The binder covered an exposed strand edge on a bacterial acyl-CoA thioester hydrolase, along with a neighbouring helix and loop. No experiment stands behind any statement about binding here: structures and outcomes alike were computed.

The target sequence was: MTDARSDVPLADFRVQERVRVRFNEIDGQNIVFNANYLVYADIGVTEYFRAIGEGQPGPYFNQYGTDIRETHCEIDYHAPARLDELITIAARISRFGRTSFTLHCGIFHDNERLTDIEISYAHLDTDSGQPTPLPGSFIAEVRRFETRTPTQD

The starting design, a 66-residue minibinder, was: MRITIIDHNPLLAEPEDERILELEIIVSDPDRPGSPVRPVLIEVPASLRVEVINEAVRLFEEAEAQ

Backbone model:
């Protein structure tokens, strides 16, 4: 089965953050083999919004009277990250829907792909709590930023 | 191994320390597509999200060792 997310090489991610795997991130088998990859994805999200904005999605979307909430997350484990490895957390926005978008976080050690994470976010009006179309200026800004153009639903 | 996490009630109105998540967690092996795992449906405080996901993965791995 072909998985298009695993075909995106590290070079296609403009956002990259290097982190050292620490003792509190591993289980008793000396590997990061649990939901701690969601913490790495949070780092990737933060660095993405630092690159296009102010460091967190909330402040970025406040300008539109909106916020985002994670609705779906999919994590593919290809190989483990181990204690004291210097890993690269890479992030890109991979897809736009009308009221949603998806961020793809790739985790790499040297040239080896370890994990792919896709997080889908609903874009919500803060007054009504209802889904609302993505701002055109957000879409335009992301398209200008990305080397690999996000798909559009 | 693949983990799928779906939040069925992504509320904006509740304070974070009072949020109860309605999660569906599916742990599967995409290399064995006929090997289904029953979804875990659970309400958890937002503060326990990571622990619950870790436990689901641990249980999946124990079953795979058979």
């Amino acid at each position: 089965m072909t998985d298009a997310r695993s075909d995106v090489p590290l070079a296609d991610f403009r956002v990259q953050e290097r982190v050292r795997v620490r003792f509190n991130e591993i289980d008793g088998q000396n590997i990061v083999f649990n939901a701690n990859y969601l913490v790495y994805a949070d780092i990737g999200v933060t660095e993405y919004f630092r690159a296009i904005g102010e460091g967190q999605p909330g402040p970025y979307f406040n300008q539109y009277g909106t916020d985002i909430r994670e609705t779906h997350c999919e994590i593919d484990y290809h190989a483990p990250a181990r204690l004291d490895e210097l890993i690269t957390i890479a992030a890109r926005i991979s897809r736009f829907g009308r009221t949603s978008f998806t961020l793809h976080c790739g985790i790499f050690h040297d040239n080896e792909r370890l994990t792919d994470i896709e997080i889908s976010y609903a874009h919500l009006d803060t007054d009504s709590g209802q889904p609302t179309p993505l701002p055109g200026s957000f879409i335009a800004e992301v398209r200008r930023f990305e080397t690999r153009t996000p798909t559009q639903d | 191994m693949r983990i799928t996490i779906i939040d069925h009630n992504p509320l904006l109105a509740e304070p974070e320390d009072e949020r109860i998540l309605e999660l569906e967690i599916i742990v599967s092996d995409p290399d064995r597509p006929g090997s289904p795992v029953r979804p875990v449906l659970i309400e958890v405080p937002a503060s326990l999200r990571v622990e619950v996901i870790n436990e689901a993965v641990r249980l999946f791995e124990e079953a795979e060792a058979q």

The binder's first strand paired with the target's edge, with binder M1, I3, I5 and D7 making backbone hydrogen bonds to target Y77, I75, C73 and T71, respectively. The binder loop that followed lay against target R69, while the binder's helix reached target A35 and E70. Each mutant was built on and compared with the parent sequence, meaning the best design at that point.

The first mutant carried M1→N, at a binder residue that rested against target Y77 and paired with its backbone. Predicted binding was far weaker, and the edit was dropped. The mutant could not be placed reliably on the target. The end of the strand may need methionine's flexible, nonpolar side chain against the aromatic ring, a role that suits a short amide poorly.

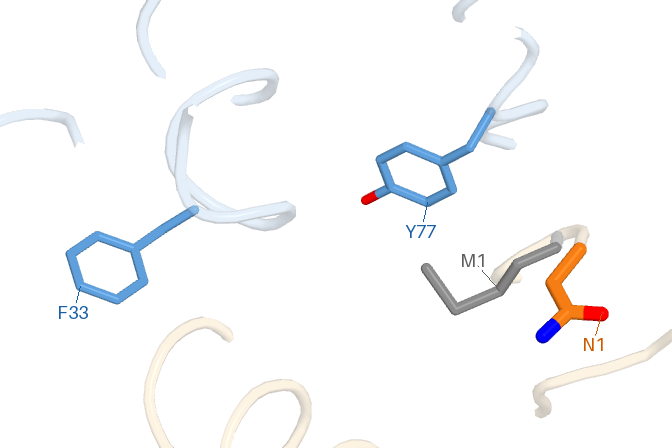
Binder edit M1→N is shown with target F33 and Y77, with the old side chain gray, the new one orange and target residues blue. These views use one predicted model apiece and draw its polar contacts as dashes; the discussion ignores those that don't recur across predictions.

I5→Q/R19→A changed a binder strand residue paired with target C73 and a loop arginine close to the like charge of target R69. Together the edits were expected to reduce affinity greatly, and neither was kept. No dependable complex emerged. A polar group at position 5 may have cost more than any relief of repulsion gained, although the effects could not be separated.

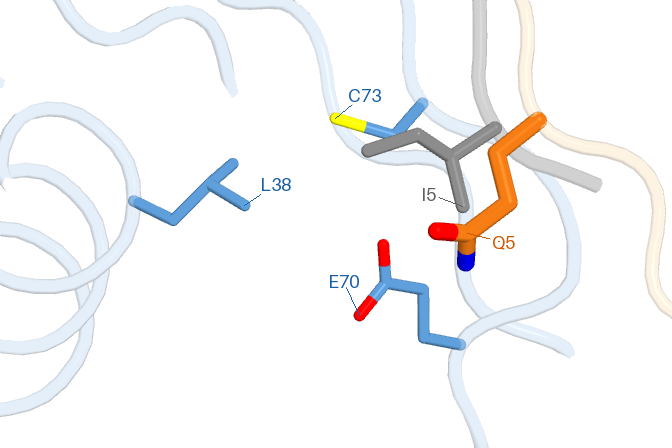
Binder edit I5→Q is shown with target L38, E70 and C73.

In T4→I/I5→E, the binder's original threonine had leaned on target H72, and its isoleucine had paired with target C73. This combination was predicted to be severely damaging, so the parent sequence stood. The binding arrangement became uncertain. Glutamate near the target's nonpolar L38 and acidic E70 was a plausible cause, but the edit at position 4 could also have contributed.

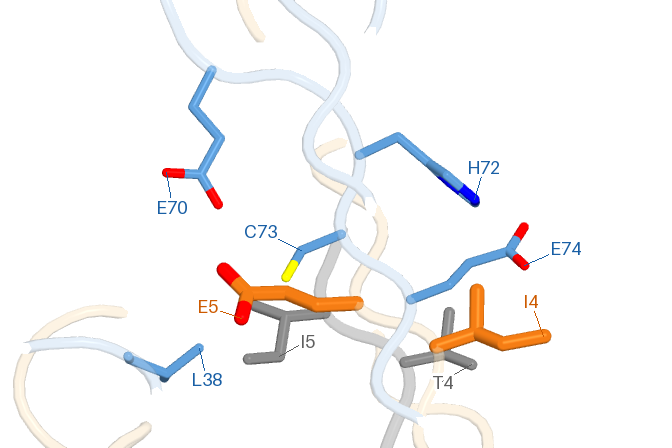
Binder edits T4→I/I5→E appear with target L38, E70, H72, C73 and E74.

On the binder's helix, N54→K replaced a residue that touched target A35 and hydrogen-bonded to its backbone. Predicted affinity was essentially unchanged, and the edit was not adopted. Lysine still touched A35 without the hydrogen bond, and binder I5 gained contact with target L38. The bond appeared dispensable, or its loss was offset.

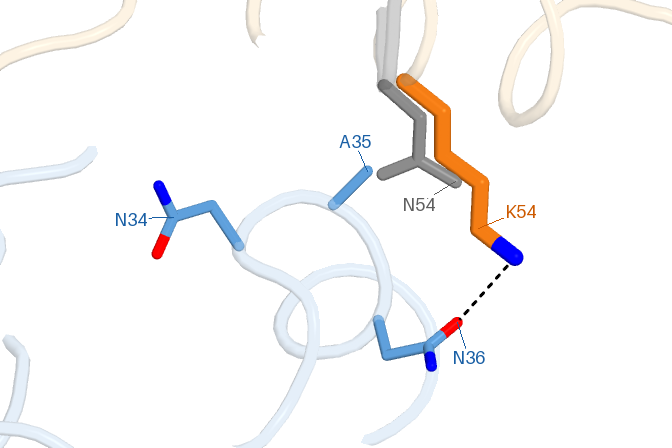
Binder edit N54→K is shown beside target N34, A35 and N36.

Farther along the helix, E61→W altered a binder residue with no persistent target contact. The edit was predicted to be tolerated, without a gain, and the parent sequence stayed. Tryptophan found no steady partner either, suggesting that its bulk added no useful packing. Binder I3 lost contact with target Y77, and binder P10 with target R69, at no evident cost.

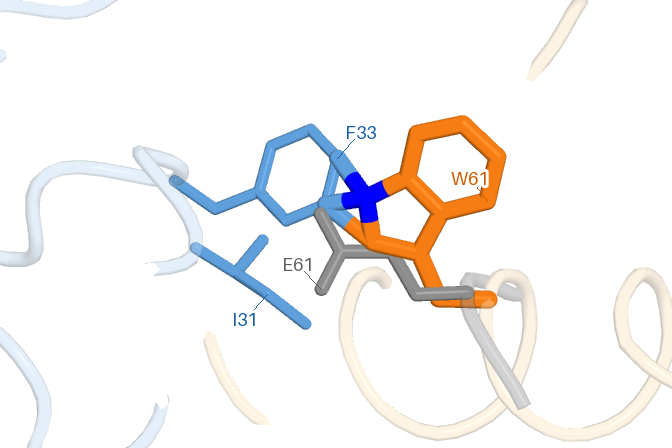
Binder edit E61→W is drawn with target I31 and F33.

R2→N/V57→F combined strand and helix edits. Binder R2 had formed salt bridges with target D3 and D76, lain against E74 and sat near the positive R5, while binder V57 had no steady contact. Predicted affinity decreased sharply, and both edits were discarded. The mutant had no reliable bound position. Losing the charge pairing could explain this, as could crowding by phenylalanine.

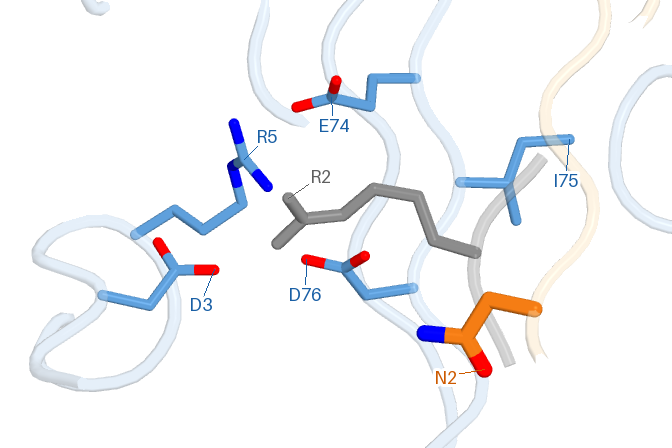
Binder edit R2→N is overlaid on the earlier design's pose, with target D3, R5, E74, I75 and D76.

The loop edit L12→G removed a binder side chain that had nestled against target R69, L124 and T126. Predicted binding was stronger, and this mutant became the parent sequence. The backbone of G12 hydrogen-bonded to target R69 and to the backbone of target G129. Binder P10 traded its packing against R69 for a backbone hydrogen bond, and binder L11 settled onto target L124 and P131. Glycine allows backbone angles that leucine disfavors, which probably let the loop present its peptide groups to the target while L11 took over the nonpolar contact.

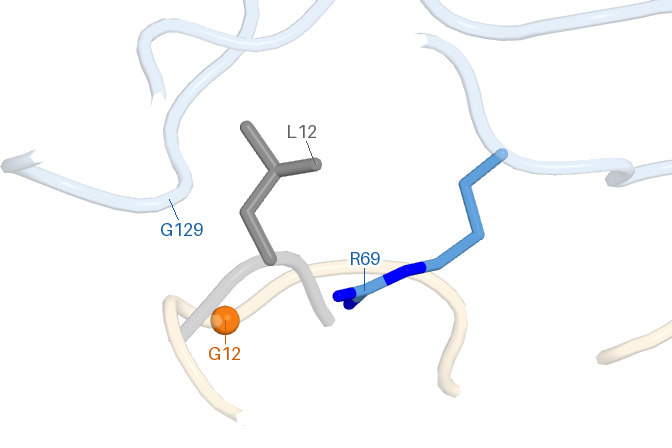
Binder edit L12→G is shown with target R69 and G129, with the old binder superimposed on the new pose.

E16→G, in the same binder loop, removed a glutamate that now formed a salt bridge with target R69. The edit was expected to reduce affinity and was not retained. Glycine made no lasting contact, and backbone hydrogen bonds disappeared from binder L11 and E14 to target R69 and from binder G12 to target G129. The salt bridge may have held the loop and the arginine in register.

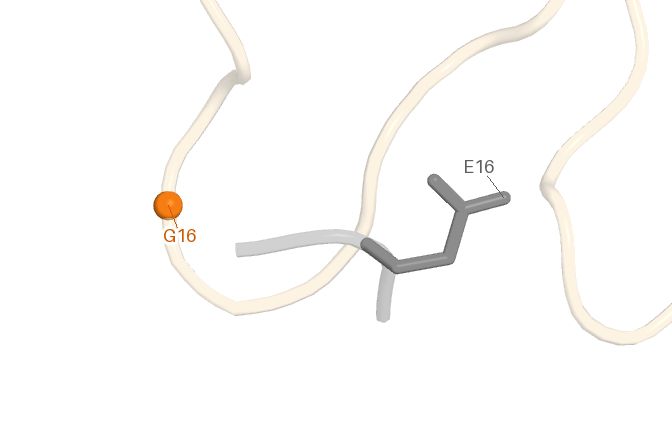
Binder edit E16→G is shown with the old binder superimposed on the new pose and no target residue near enough to draw.

E61→S revisited the binder's helix, where the glutamate hydrogen-bonded to target N34 in the current parent sequence. Predicted binding stayed about the same, and E61 remained. Serine had no steady contact with the target, which suggested that this peripheral hydrogen bond was worth little.

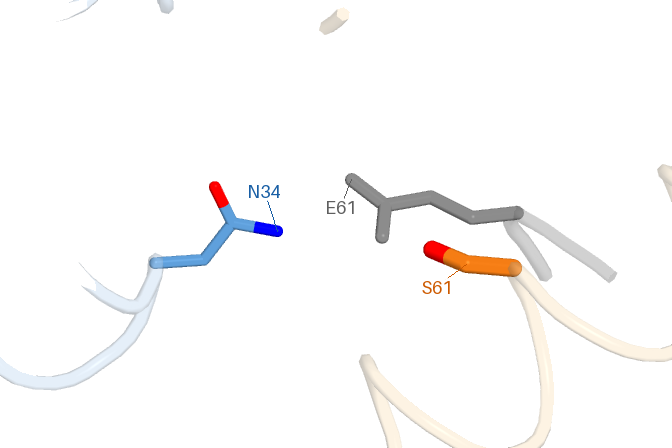
Binder edit E61→S appears beside target N34.

I3→V shortened a binder strand residue that paired with target I75 and touched Y77. This edit was predicted to be tolerated but offered no advantage, so it was not carried forward. Valine preserved the backbone pairing and contacted both I75 and Y77, although binder V50 lost touch with target A35. A smaller beta-branched, nonpolar side chain apparently served the strand equally well.

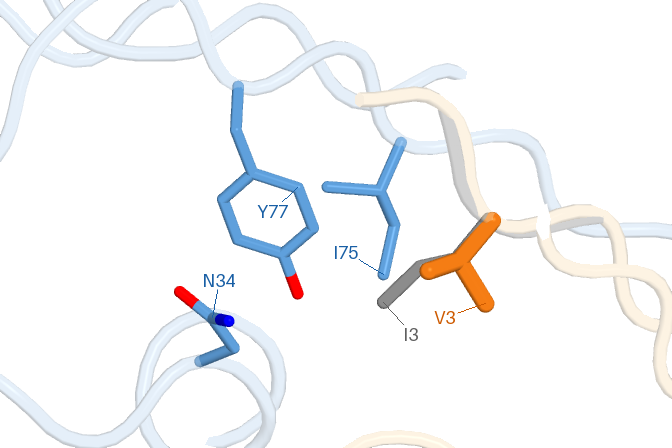
Binder edit I3→V is shown with target N34, I75 and Y77.

With V57→K, a charge replaced a binder helix valine that now lay against target N34. Predicted affinity decreased steeply, leaving the parent sequence in place. Lysine only grazed N34. Binder D7 gained packing against target T71, but backbone bonds from binder L11 and E14 to target R69, and from G12 to target G129, were lost. A long, charged side chain may have disturbed the seating of the helix and, through it, the loop.

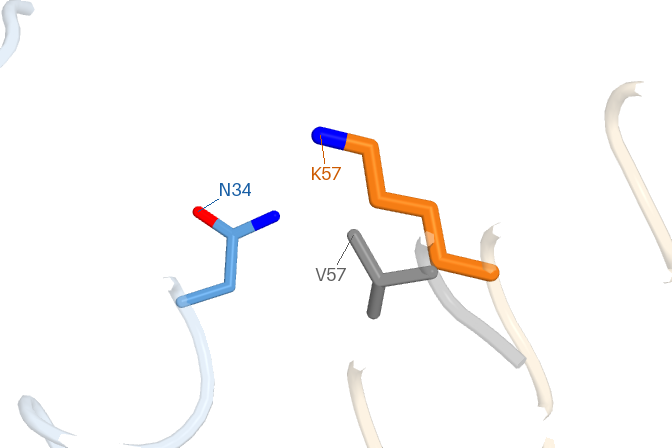
Binder edit V57→K is drawn next to target N34.

I5→W enlarged a binder residue that, in this parent sequence, touched target L38 as well as pairing with C73. Predicted binding was much weaker, and isoleucine stayed. No trustworthy placement was obtained, perhaps because the indole was too large to fit while the strands stayed paired. Alongside the glutamine and glutamate mutants, this suggested a need for both nonpolar character and moderate size.

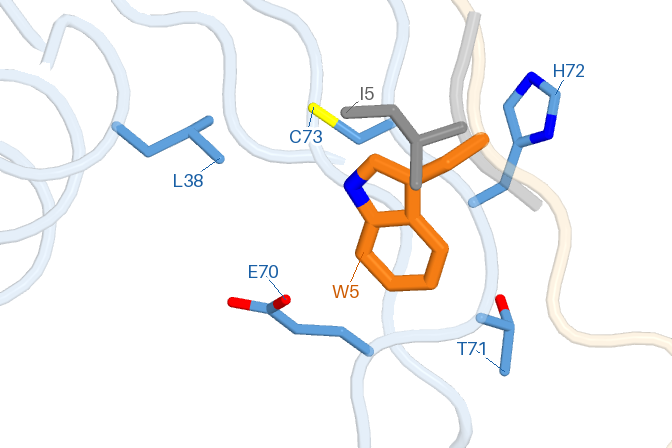
Binder edit I5→W is shown among target L38, E70, T71, H72 and C73.

R38→V lay in the binder's third strand, where the arginine had no regular contact with the target. The edit was expected to enhance affinity and joined L12→G in the parent sequence. Valine made no steady contact either, while binder N54 lost its packing against target A35 and binder E61 its hydrogen bond to target N34. The contacts did not explain the gain, though valine's preference for strands may have steadied the fold.

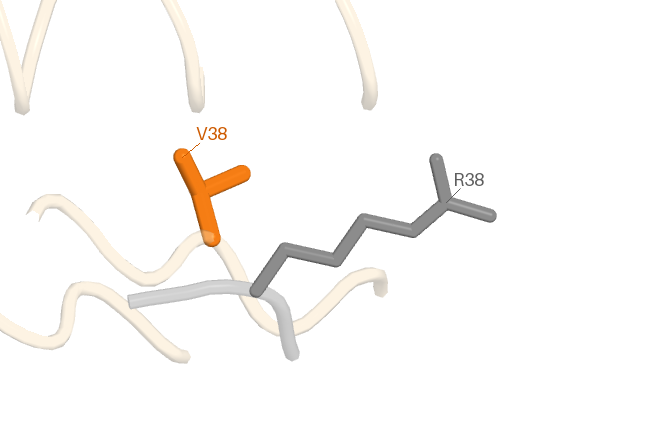
Binder edit R38→V is shown with no target residue close enough to draw.

In R2→V/V50→F, binder R2 had formed salt bridges with target E74 and D76 near target R5, and binder V50 had rested on target A35. The pair was predicted to be highly damaging and was set aside. How the mutant would sit on the target was unresolved. Both mutants lacking R2 had fared badly, consistent with a role for its charge, but each also put a phenylalanine on the helix, so neither isolated the cause.

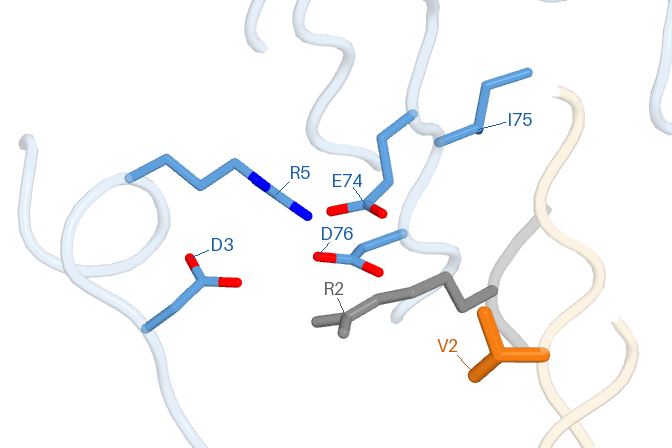
Binder edit R2→V is overlaid on the earlier design's pose, with target D3, R5, E74, I75 and D76.

R49→Q neutralized the binder helix residue that formed a salt bridge with target E70. A large decrease in predicted affinity followed, and R49 was kept. Glutamine merely brushed target L38. In the binder's loop, L11 left target P131, G12 lost its bond to target G129, and E14 lost its bond to target R69. The salt bridge probably helped orient the whole binder, which a shorter, neutral side chain could not do.

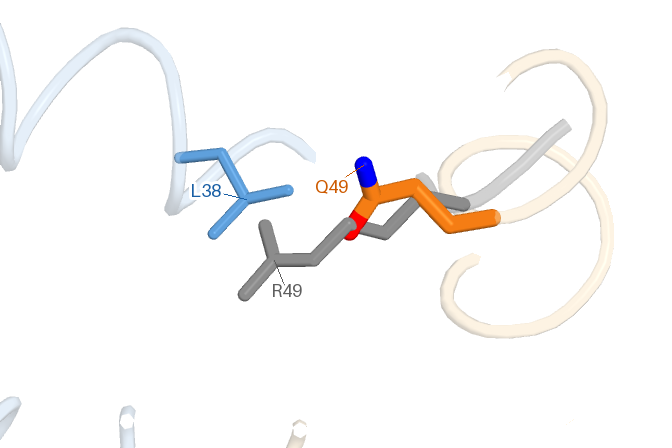
Binder edit R49→Q is shown with target L38, with the old binder superimposed on the new pose.

D31→M changed a binder loop residue that had no stable target partner. Predicted binding was weaker, so the parent sequence was unchanged. Methionine also lacked a partner, yet backbone bonds from binder G12 to target G129 and from binder E14 to target R69 vanished. Contacts at position 31 offered no explanation, and an indirect effect on the binder's shape was possible.

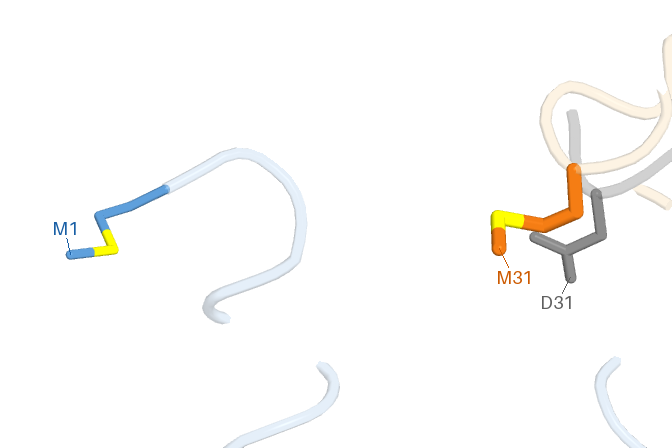
Binder edit D31→M appears with the target's M1.

V52→A/I53→V trimmed adjacent residues of the binder's helix, of which I53 touched target A35 and V52 had no steady contact. Predicted affinity increased, and both edits entered the parent sequence. V53 contacted target A35 and L38, and binder I5 and V50 also gained contact with L38. Binder I6 came away from target H72, and binder N54 lost its hydrogen bond to A35. Smaller side chains may have let the helix fit the nonpolar patch more closely, though neither edit could be credited alone.

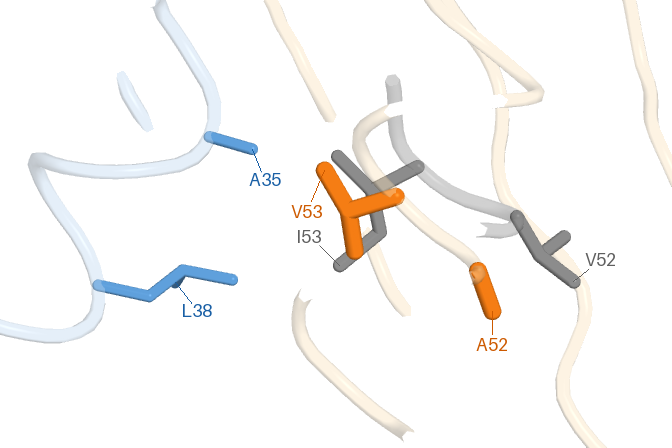
Binder edits V52→A/I53→V are shown with target A35 and L38.

I3→N placed an amide where the binder's isoleucine paired with target I75 and lay against I75 and Y77. It was expected to reduce affinity drastically and was not taken up. No convincing bound arrangement was found. Since valine had been tolerated here, the likely problems were asparagine's polarity and its weaker preference for strands.

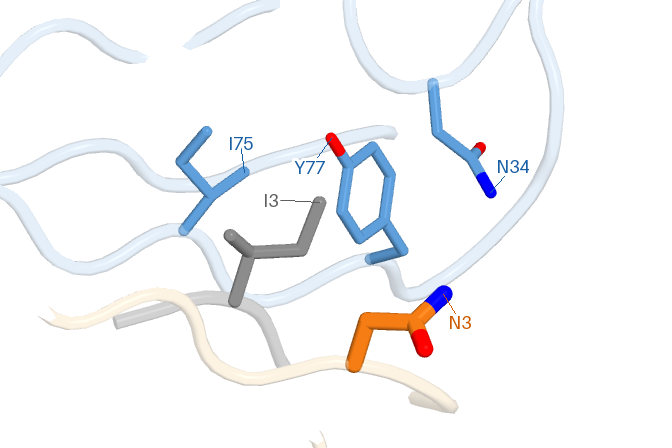
Binder edit I3→N is overlaid on the earlier design's pose, with target N34, I75 and Y77.

The best design overall carried L12→G/R38→V/V52→A/I53→V. Its predicted binding was far stronger than that of the starting design, and its interface was modelled with confidence.

Its sequence was: MRITIIDHNPLGAEPEDERILELEIIVSDPDRPGSPVVPVLIEVPASLRVEAVNEAVRLFEEAEAQ

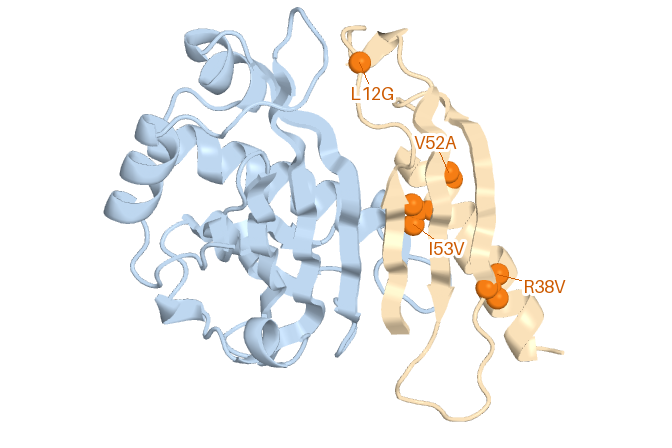
The whole final complex is shown with the target pale blue, the binder pale orange and side chains that differ from the start as orange spheres.

The predictions favored a binder strand paired with the target edge from T71 to Y77 and carrying nonpolar side chains of moderate size: methionine at position 1, isoleucine or valine at 3, and isoleucine at 5. They also favored positive charge opposite the target's acids, clearly for binder R49 against E70 and less certainly for binder R2 against E74 and D76. The binder's loop did best with glycine at 12, leucine at 11 against target L124 and P131, and glutamate at 16, with its backbone engaging target R69 and G129.

On the binder's helix, compact valines at 50 and 53 suited target A35 and L38, in company with alanine at 52, whereas positions 54 and 61 accepted the substitutions tried. Away from the interface, valine at binder position 38 and aspartate at 31 were preferred, for unclear reasons. The predictions argued against polar residues at binder positions 1, 3 and probably 5, a bulky aromatic at 5, lysine at 57, and loss of the charged side chains at 16 and 49.